# Minibinder mutations against bacterial serine acetyltransferase

The target was bacterial serine acetyltransferase.

Target sequence: MVMFETLRDDYVRHGRSLTEPAFVSLAVYRYGRWALGLKNPGARWLAGKLYALMKTLILNVTKVWIPPQVRLGRDFHIIHAEGSLSIHPDVVIGDRCGVMHNVTIGTNMGPGAPVIGDDVFIGVNSCVLGPITIGDRVRIGANTAVTTNVPPDSVVIGSPAKIYPSLPIFAAKKKAPAHE

Starting binder sequence: SEEEEEAFKRHMKKLAKIAERFGGSLDGREELRAALTDFFKENYPEYSDDEAKREAKEYLDVLVEYVEYLEYLEAQ

This is the structural model for those sequences.
């Protein structure tokens, strides 16, 4: 998939505003990801310097930190830029995921970072930690710390986190729209 | 058992009717919370009444948050 199409999807998902801070944070991530893949050492060094400047500027504005090593799918939605988002470099996130503000996705005091599937929603002030798998179409409630595997089509709530099946009401609602 | 399966089906039908109203708006929230409380009481008998109410409220909060997210996406 071409980077331009991915950025267009991000643009649309974030309200079709080139100055939307959440979109800008995500765009800087996409640029950094592309720069990491450059084969020419000189080009990579120069692109890396530009990335470092852009990342520093936008991180200090939005508090959204998505390292370029993160494997992030299409149509990622940073729903609110007015809080923080912190993602560990080894995280994998699928397509069409949405995250609220004040979310942390990272390791749990040891090796291993989460692998998150497609169509996952993560509520405000929640964290997903450790070498765990989050299945497709999981909905994580607000103020929830997830440290265990979660099967697809689940709702996760509480402290300690409890995993419930998705009831028909979730199935009756349309999924987050895919672009195209 | 057949009785447990039938009770589960009845609850799912109730939730589906309420979900129709909820899916169009948040106006059915109290009815949905009550139906979710009954669902937790029936399917998690180890929960006290207070625990079932708490879980139902938290589950509903996820539903509300997700529905609001979908409405935002549709307005884009």
């Amino acid at each position: 998939m071409v980077m331009f199409e991915t950025l267009r999807d991000d643009y649309v998902r974030h309200g079709r505003s080139l100055t939307e801070p959440a979109f800008v944070s995500l765009a800087v991530y996409r640029y950094g990801r592309w720069a990491l893949g450059l084969k020419n050492p000189g080009a990579r060094w120069l692109a890396g310097k530009l990335y470092a400047l852009m990342k520093t500027l936008i991180l200090n504005v939005t508090k959204v930190w998505i390292p370029p090593q993160v494997r992030l799918g299409r149509d990622f939605h940073i729903i609110h830029a007015e809080g923080s988002l912190s993602i560990h470099p080894d995280v994998v996130i699928g397509d069409r995921c949405g995250v609220m503000h004040n979310v942390t996705i990272g390791t749990n005091m040891g090796p291993g970072a989460p692998v998150i599937g497609d169509d996952v929603f993560i509520g405000v002030n929640s964290c997903v930690l450790g070498p765990i798998t989050i299945g497709d179409r999981v909905r994580i409630g607000a103020n929830t710390a997830v440290t265990t595997n979660v099967p697809p089509d689940s709702v996760v709530i509480g402290s300690p986190a409890k995993i419930y099946p998705s009831l028909p009401i979730f199935a009756a609602k349309k999924k987050a729209p895919a672009h195209e | 058992s057949e009785e447990e399966e039938e009770a589960f089906k009845r609850h799912m039908k109730k939730l589906a009717k309420i979900a129709e109203r909820f899916g169009g708006s948040l106006d059915g929230r109290e009815e949905l919370r009550a139906a979710l409380t009954d669902f937790f009481k029936e399917n998690y008998p180890e929960y006290s009444d207070d625990e079932a109410k708490r879980e139902a409220k938290e589950y509903l909060d996820v539903l509300v948050e997700y529905v609001e997210y979908l409405e935002y996406l549709e307005a884009q």

Binding was never measured; all structures and outcomes described here are computational predictions.

## Round 1: Val67Leu + Ala75Glu

Binder residues Val67 and Ala75, both in helix 3, had no stable contact with the target. Predicted binding was essentially unchanged, so the starting design remained the parent, the best design so far. Leu67 reached target Ile169 without evident benefit, and Glu75 stayed unengaged.

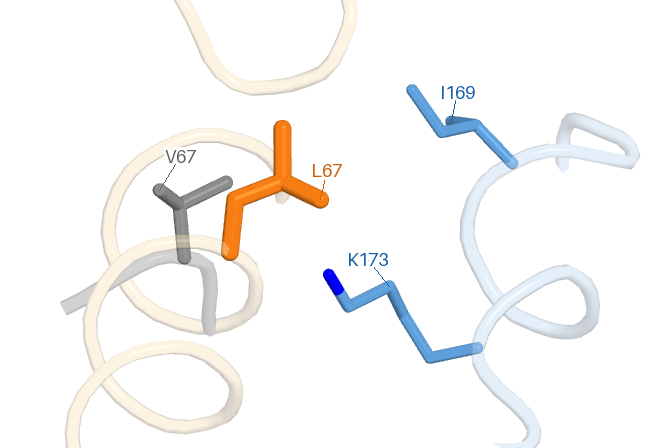
Val67Leu near target Ile169 and Lys173, with the old side chain gray, the new one orange and target residues blue. The close-ups each come from a single predicted structure, whose polar contacts are dashed; the text follows the consensus of the predictions, so the two can differ.

## Round 2: Ser25Thr + Glu58Leu

Binder Ser25 lay in a loop without lasting target contacts, while Glu58 in helix 3 rested against target Ile157. The variant ranked level with the parent and was set aside. Thr25 found no partner, and Leu58 still met Ile157, suggesting that this contact did not depend on charge.

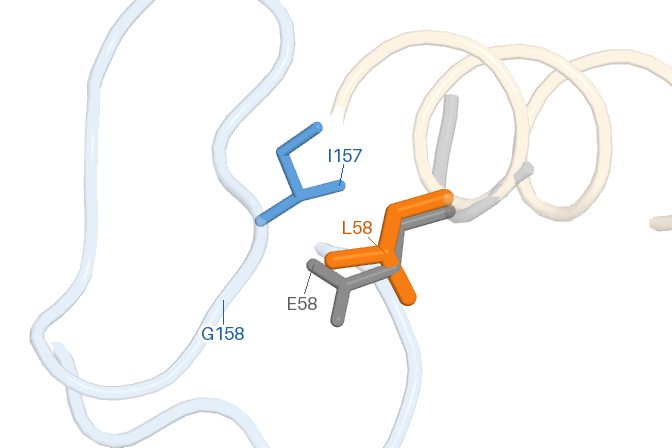
Glu58Leu beside target Ile157 and Gly158.

## Round 3: Tyr59Leu + Tyr69Asp

In binder helix 3, Tyr59 lay against target Val155, Tyr164 and Leu167 and hydrogen-bonded to the backbone of Pro165 and Leu167. Binder Tyr69 contacted target His77, Ile79 and Phe121, with a hydrogen bond to His77. The pair came out far behind in the prediction and was dropped. No reliable binding arrangement emerged. Removing aromatic rings from both largely nonpolar patches was a plausible cause, but the two effects could not be separated.

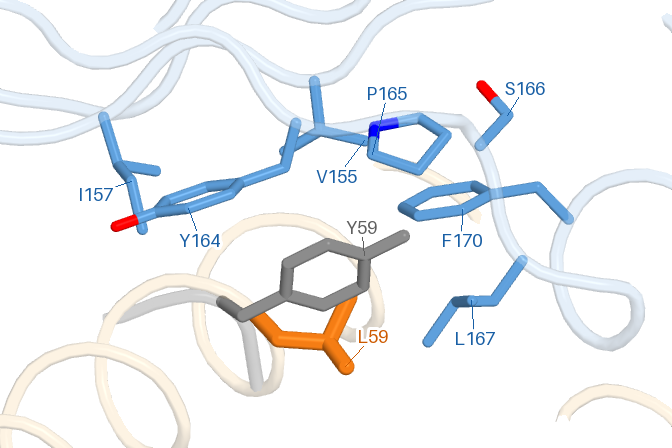
Tyr59Leu laid onto the parent's pose, near target Val155, Tyr164, Pro165 and Leu167.

## Round 4: Glu58Trp + Tyr69Met

Binder Glu58 touched target Ile157, and Tyr69 occupied the target patch around His77. Predicted binding was sharply reduced, and the parent stood. The model could not place this variant with confidence. Tryptophan may have crowded position 58, or flexible methionine may have poorly replaced a flat, hydrogen-bonding ring.

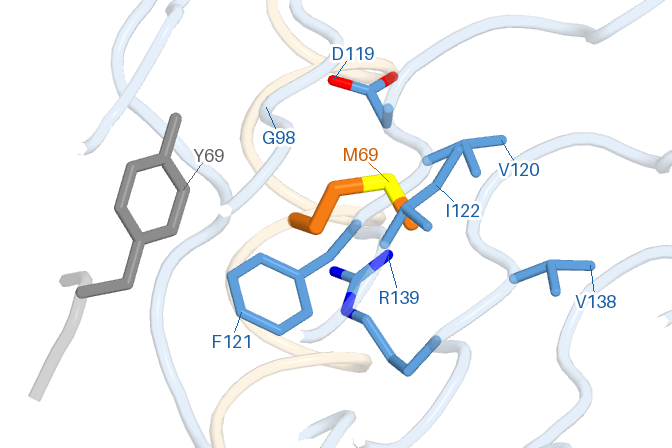
Tyr69Met laid onto the parent's pose, near target Gly98, Phe121 and Arg139.

## Round 5: Val62Pro + Tyr69Phe

Binder Val62, midway along helix 3, contacted target Val155, while Tyr69 hydrogen-bonded to target His77. This combination ranked much worse and was discarded. Its position on the target was uncertain. Proline tends to disrupt helices, and phenylalanine lacks the hydroxyl for that hydrogen bond, so either could have been responsible.

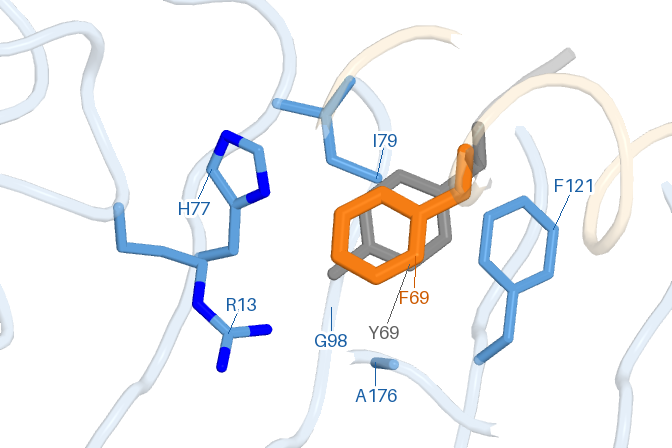
Tyr69Phe laid onto the parent's pose, near target His77, Ile79 and Phe121.

## Round 6: Glu65Asp

Glu65 in binder helix 3 leaned on target Phe121. Shortening it left predicted binding about the same, and the parent was retained. Asp65 no longer held the contact, which had apparently contributed little.

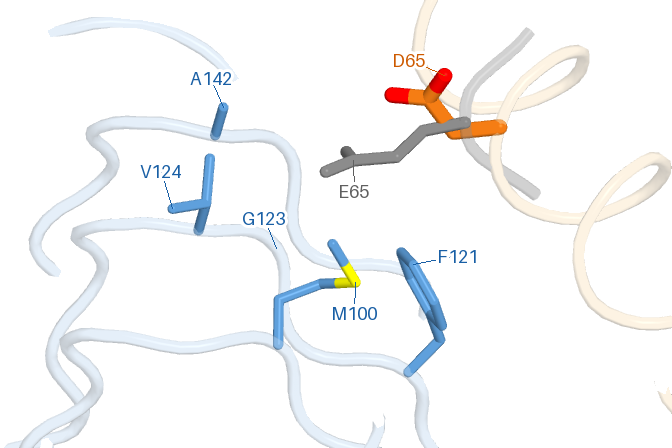
Glu65Asp near target Met100, Phe121 and Val124.

## Round 7: Met12Ile + Leu63Arg

Met12 in binder helix 1 touched target Leu167, and Leu63 in helix 3 touched target Phe170. The variant came out even in the prediction and was not kept. Ile12 contacted target Pro168, while Arg63 lay against Ile169 and Phe170 and hydrogen-bonded to the Ile169 backbone. Losses elsewhere may have offset this: binder Glu58 left target Ile157, and binder Tyr66 lost its hydrogen bond to target Arg139.

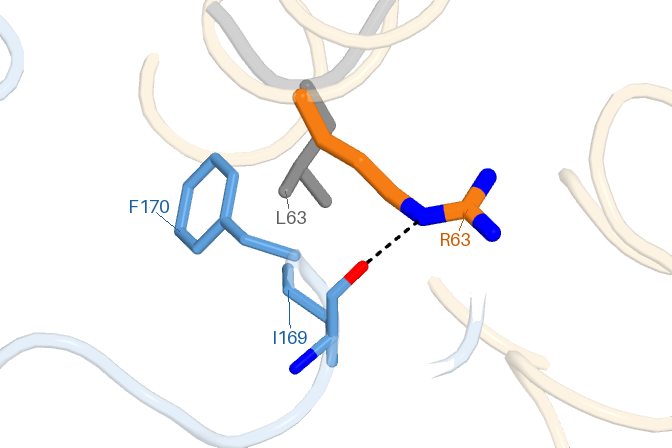
Leu63Arg beside target Ile169 and Phe170.

## Round 8: Tyr59Ile

Binder Tyr59 spanned target Val155, Tyr164 and Leu167 and bonded to the nearby backbone. Isoleucine was predicted to diminish binding severely and was rejected. No dependable pose was obtained. This single mutation showed that position 59 was sensitive on its own, probably because a short, branched side chain could not cover the same surface as a ring.

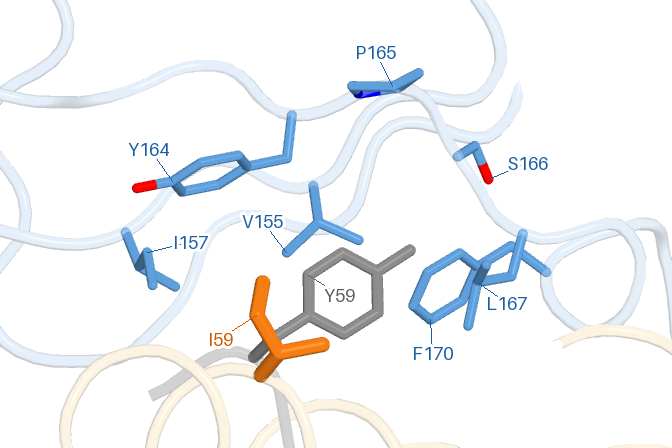
Tyr59Ile with target Val155, Tyr164, Pro165 and Leu167.

## Round 9: Glu74Arg

Near the end of binder helix 3, Glu74 only grazed target Lys174. Reversing the charge left predicted binding effectively unchanged, and the parent stayed. Arg74 made no persistent contact, consistent with a peripheral position.

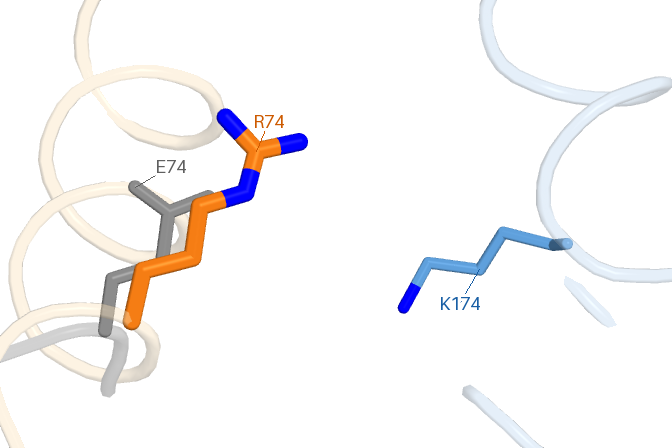
Glu74Arg near target Lys174.

## Round 10: Phe39Met

Phe39 in binder helix 2 had no regular target partner. The mutant ranked alongside the parent and was not carried forward. Met39 also stayed off the target, which likely explained the lack of effect.

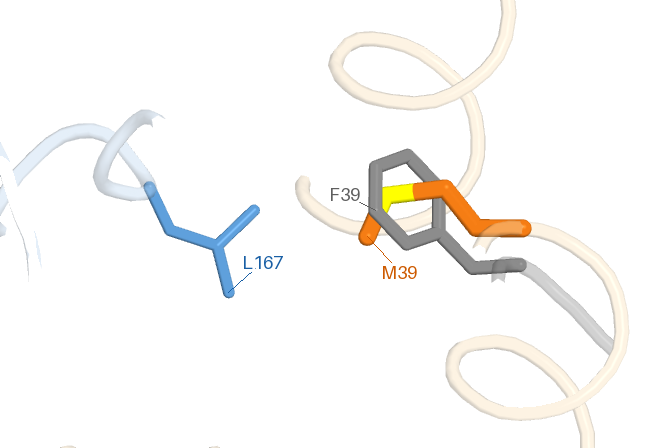
Phe39Met with target Leu167.

## Round 11: Tyr59Phe

Binder Tyr59 set its ring against target Val155, Tyr164 and Leu167 and bonded to the Pro165 and Leu167 backbone. With phenylalanine, predicted binding was improved, and this design became the parent. Phe59 gave up the hydrogen bonds but kept the packing and extended it to target Pro165 and Ser166. In binder helix 1, Phe8 gained target Pro151, and His11 and Leu15 gained Pro165, although Met12 lost Leu167. Read with round 8, this suggested that the ring mattered and that removing the hydroxyl allowed a closer fit.

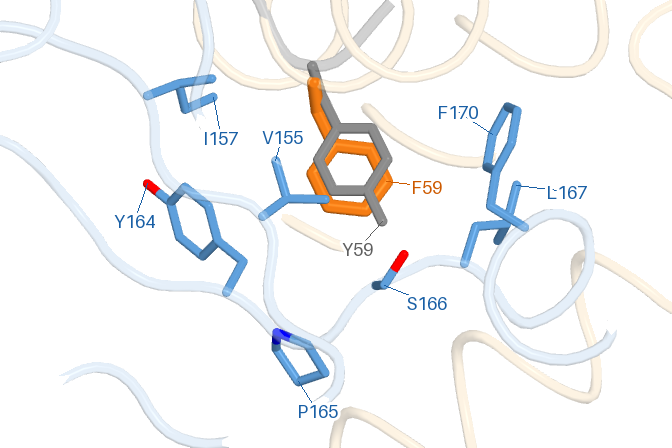
Tyr59Phe among target Val155, Tyr164, Pro165, Ser166 and Leu167.

## Round 12: Phe8Trp + Ala34Glu

Binder Phe8 contacted target Pro151, Tyr164 and Pro165, whereas Ala34 in helix 2 had no steady partner. The variant came out ahead in the prediction, and both mutations were carried forward. Trp8 kept those contacts and added target Ser154 and Ile163, while binder Leu63 and Val67 lost target Phe170. Glu34 remained off the target. The broader tryptophan ring was the likelier contributor, though neither mutation was tested alone.

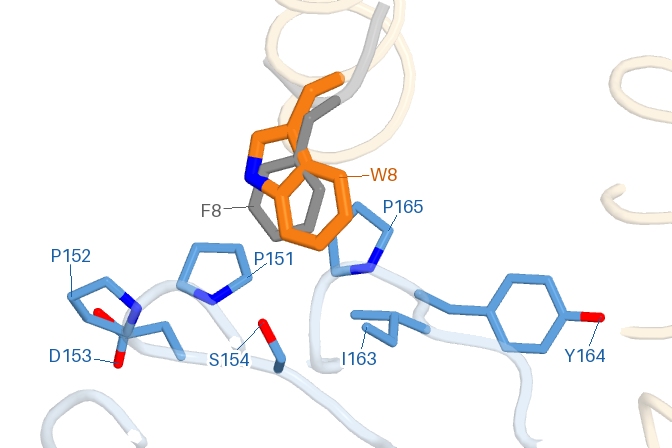
Phe8Trp near target Pro151, Ser154, Ile163, Tyr164 and Pro165.

## Round 13: Met12Ala + Tyr66Phe

Binder Met12 now touched target Pro165. Binder Tyr66, in helix 3, lay against target Phe121 and Arg139 and hydrogen-bonded to the latter. The ranking hardly moved, and the parent was kept. Ala12 still reached Pro165, and Phe66 preserved the packing without the bond, so both the long methionine and the hydroxyl appeared dispensable.

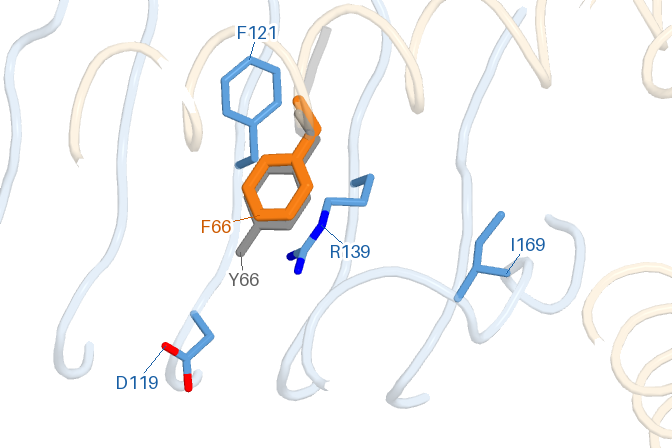
Tyr66Phe beside target Phe121 and Arg139.

## Round 14: Ile18Phe

Ile18 in binder helix 1 sat against target Leu167. Phenylalanine ranked far worse and was abandoned. Phe18 only brushed Leu167, and binder Leu32 lost its contact with the same residue. The rigid, bulkier ring probably disturbed the binder's close packing around this leucine.

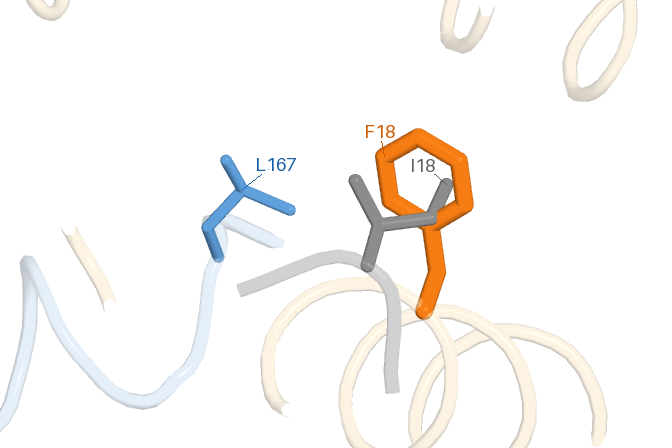
Ile18Phe beside target Leu167.

## Round 15: Met12Ala + Tyr69Trp

Binder Met12 contacted target Pro165, and binder Tyr69 covered target His77, Ile79 and Phe121 while hydrogen-bonding to His77. Together the mutations were predicted to boost binding, giving a new parent. Ala12 kept Pro165. Trp69 retained the tyrosine's contacts, including the hydrogen bond, and also reached target Cys97 and Gly98. Binder Val62 gained target Phe121, and binder Tyr72 and Leu73 gained His77.

Tryptophan offers both a large ring and a hydrogen-bond donor, a combination missing from the aspartate, methionine and phenylalanine tried earlier. It was the more probable source of the gain, since Met12Ala had been part of a neutral pair in round 13, but it was never isolated.

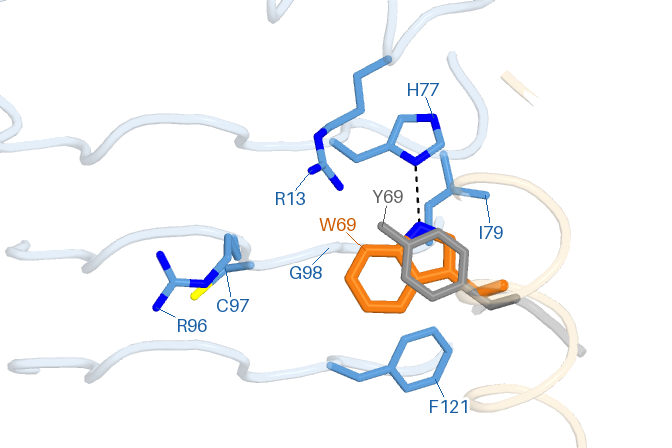
Tyr69Trp among target His77, Ile79, Cys97, Gly98 and Phe121.

## Round 16: Leu63Ile + Gln76Ser

Binder Leu63 rested on target Val155 and Leu167, and the terminal Gln76 skimmed target Val12, Gly15 and Arg16. Predicted binding was about unchanged, and neither mutation was adopted. Ile63 added target Ile169, while Ser76 only grazed Arg16. Binder Leu36 also gained target Leu167, and binder Glu55 and Val62 gained Ile157. The contacts did not explain why no benefit followed.

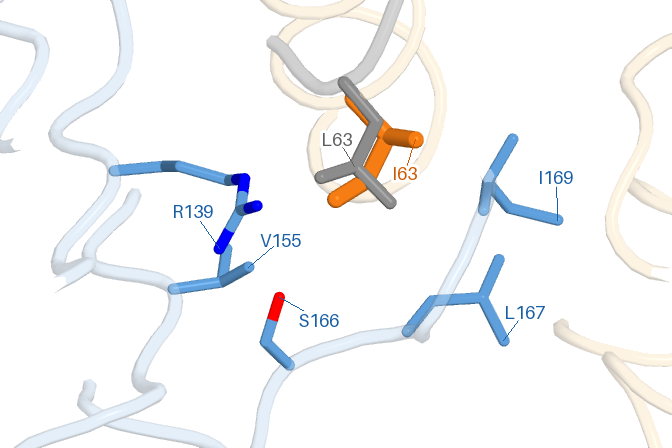
Leu63Ile near target Val155, Leu167 and Ile169.

## Round 17: Glu58His + Glu65Asn

Binder Glu58 and Glu65 touched target Ile157 and Phe121, respectively. The variant ranked about equal to the parent, which was retained. His58 and Asn65 kept the same partners; binder Glu55 gained Ile157, and binder Val62 lost Phe121. Neither negative charge seemed necessary beside these nonpolar residues.

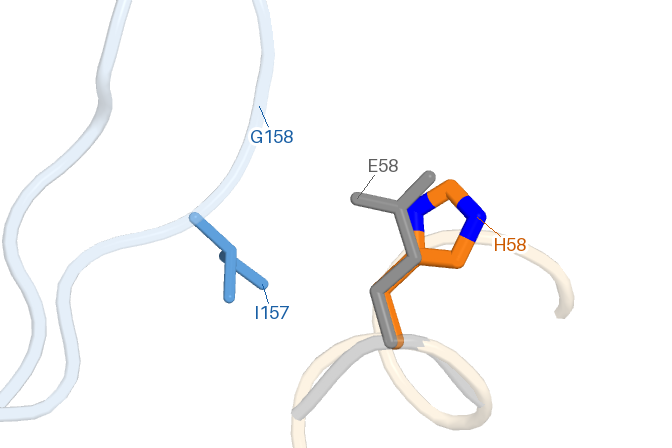
Glu58His beside target Ile157 and Gly158.

## The final design and what the target favors

The best design came from round 15 and carried Phe8Trp + Met12Ala + Ala34Glu + Tyr59Phe + Tyr69Trp. It ranked far better than the start, with a confidently predicted interface.

Final binder sequence: SEEEEEAWKRHAKKLAKIAERFGGSLDGREELREALTDFFKENYPEYSDDEAKREAKEFLDVLVEYVEWLEYLEAQ

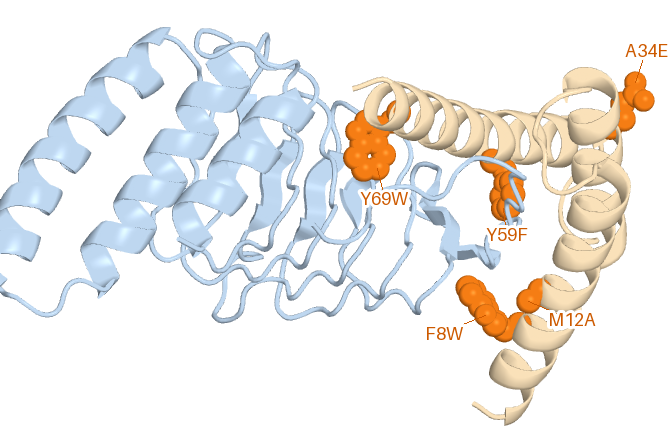
The final complex, with the target pale blue, the binder pale orange and side chains that differ from the start as orange spheres.

The predictions favored aromatic side chains on two target patches. On the surface around target Val155 and Tyr164 through Leu167, binder position 59 did best with phenylalanine, and the leading designs had tryptophan at position 8 reaching toward Pro151 and Ile163. Binder Phe40, Tyr44, Tyr47 and Glu55 also surrounded target Tyr164, while Leu15, Ile18, Leu32 and Leu63 gathered around target Leu167.

On the patch formed by target His77, Ile79 and Phe121, the predictions favored a large ring able to hydrogen-bond at binder position 69, with tryptophan in the best design. Nearby, binder position 66 accepted tyrosine or phenylalanine against target Phe121 and Arg139. Binder positions 12, 63 and 65 tolerated varied side chains, as did position 58 apart from the pair containing tryptophan.

The modelled results argued against aliphatic side chains at binder position 59 and phenylalanine at 18. Proline at 62, tryptophan at 58, and aspartate, methionine or phenylalanine at 69 were also suspect, although each was seen only in a double mutant. Mutations at the margins brought no predicted gain by themselves.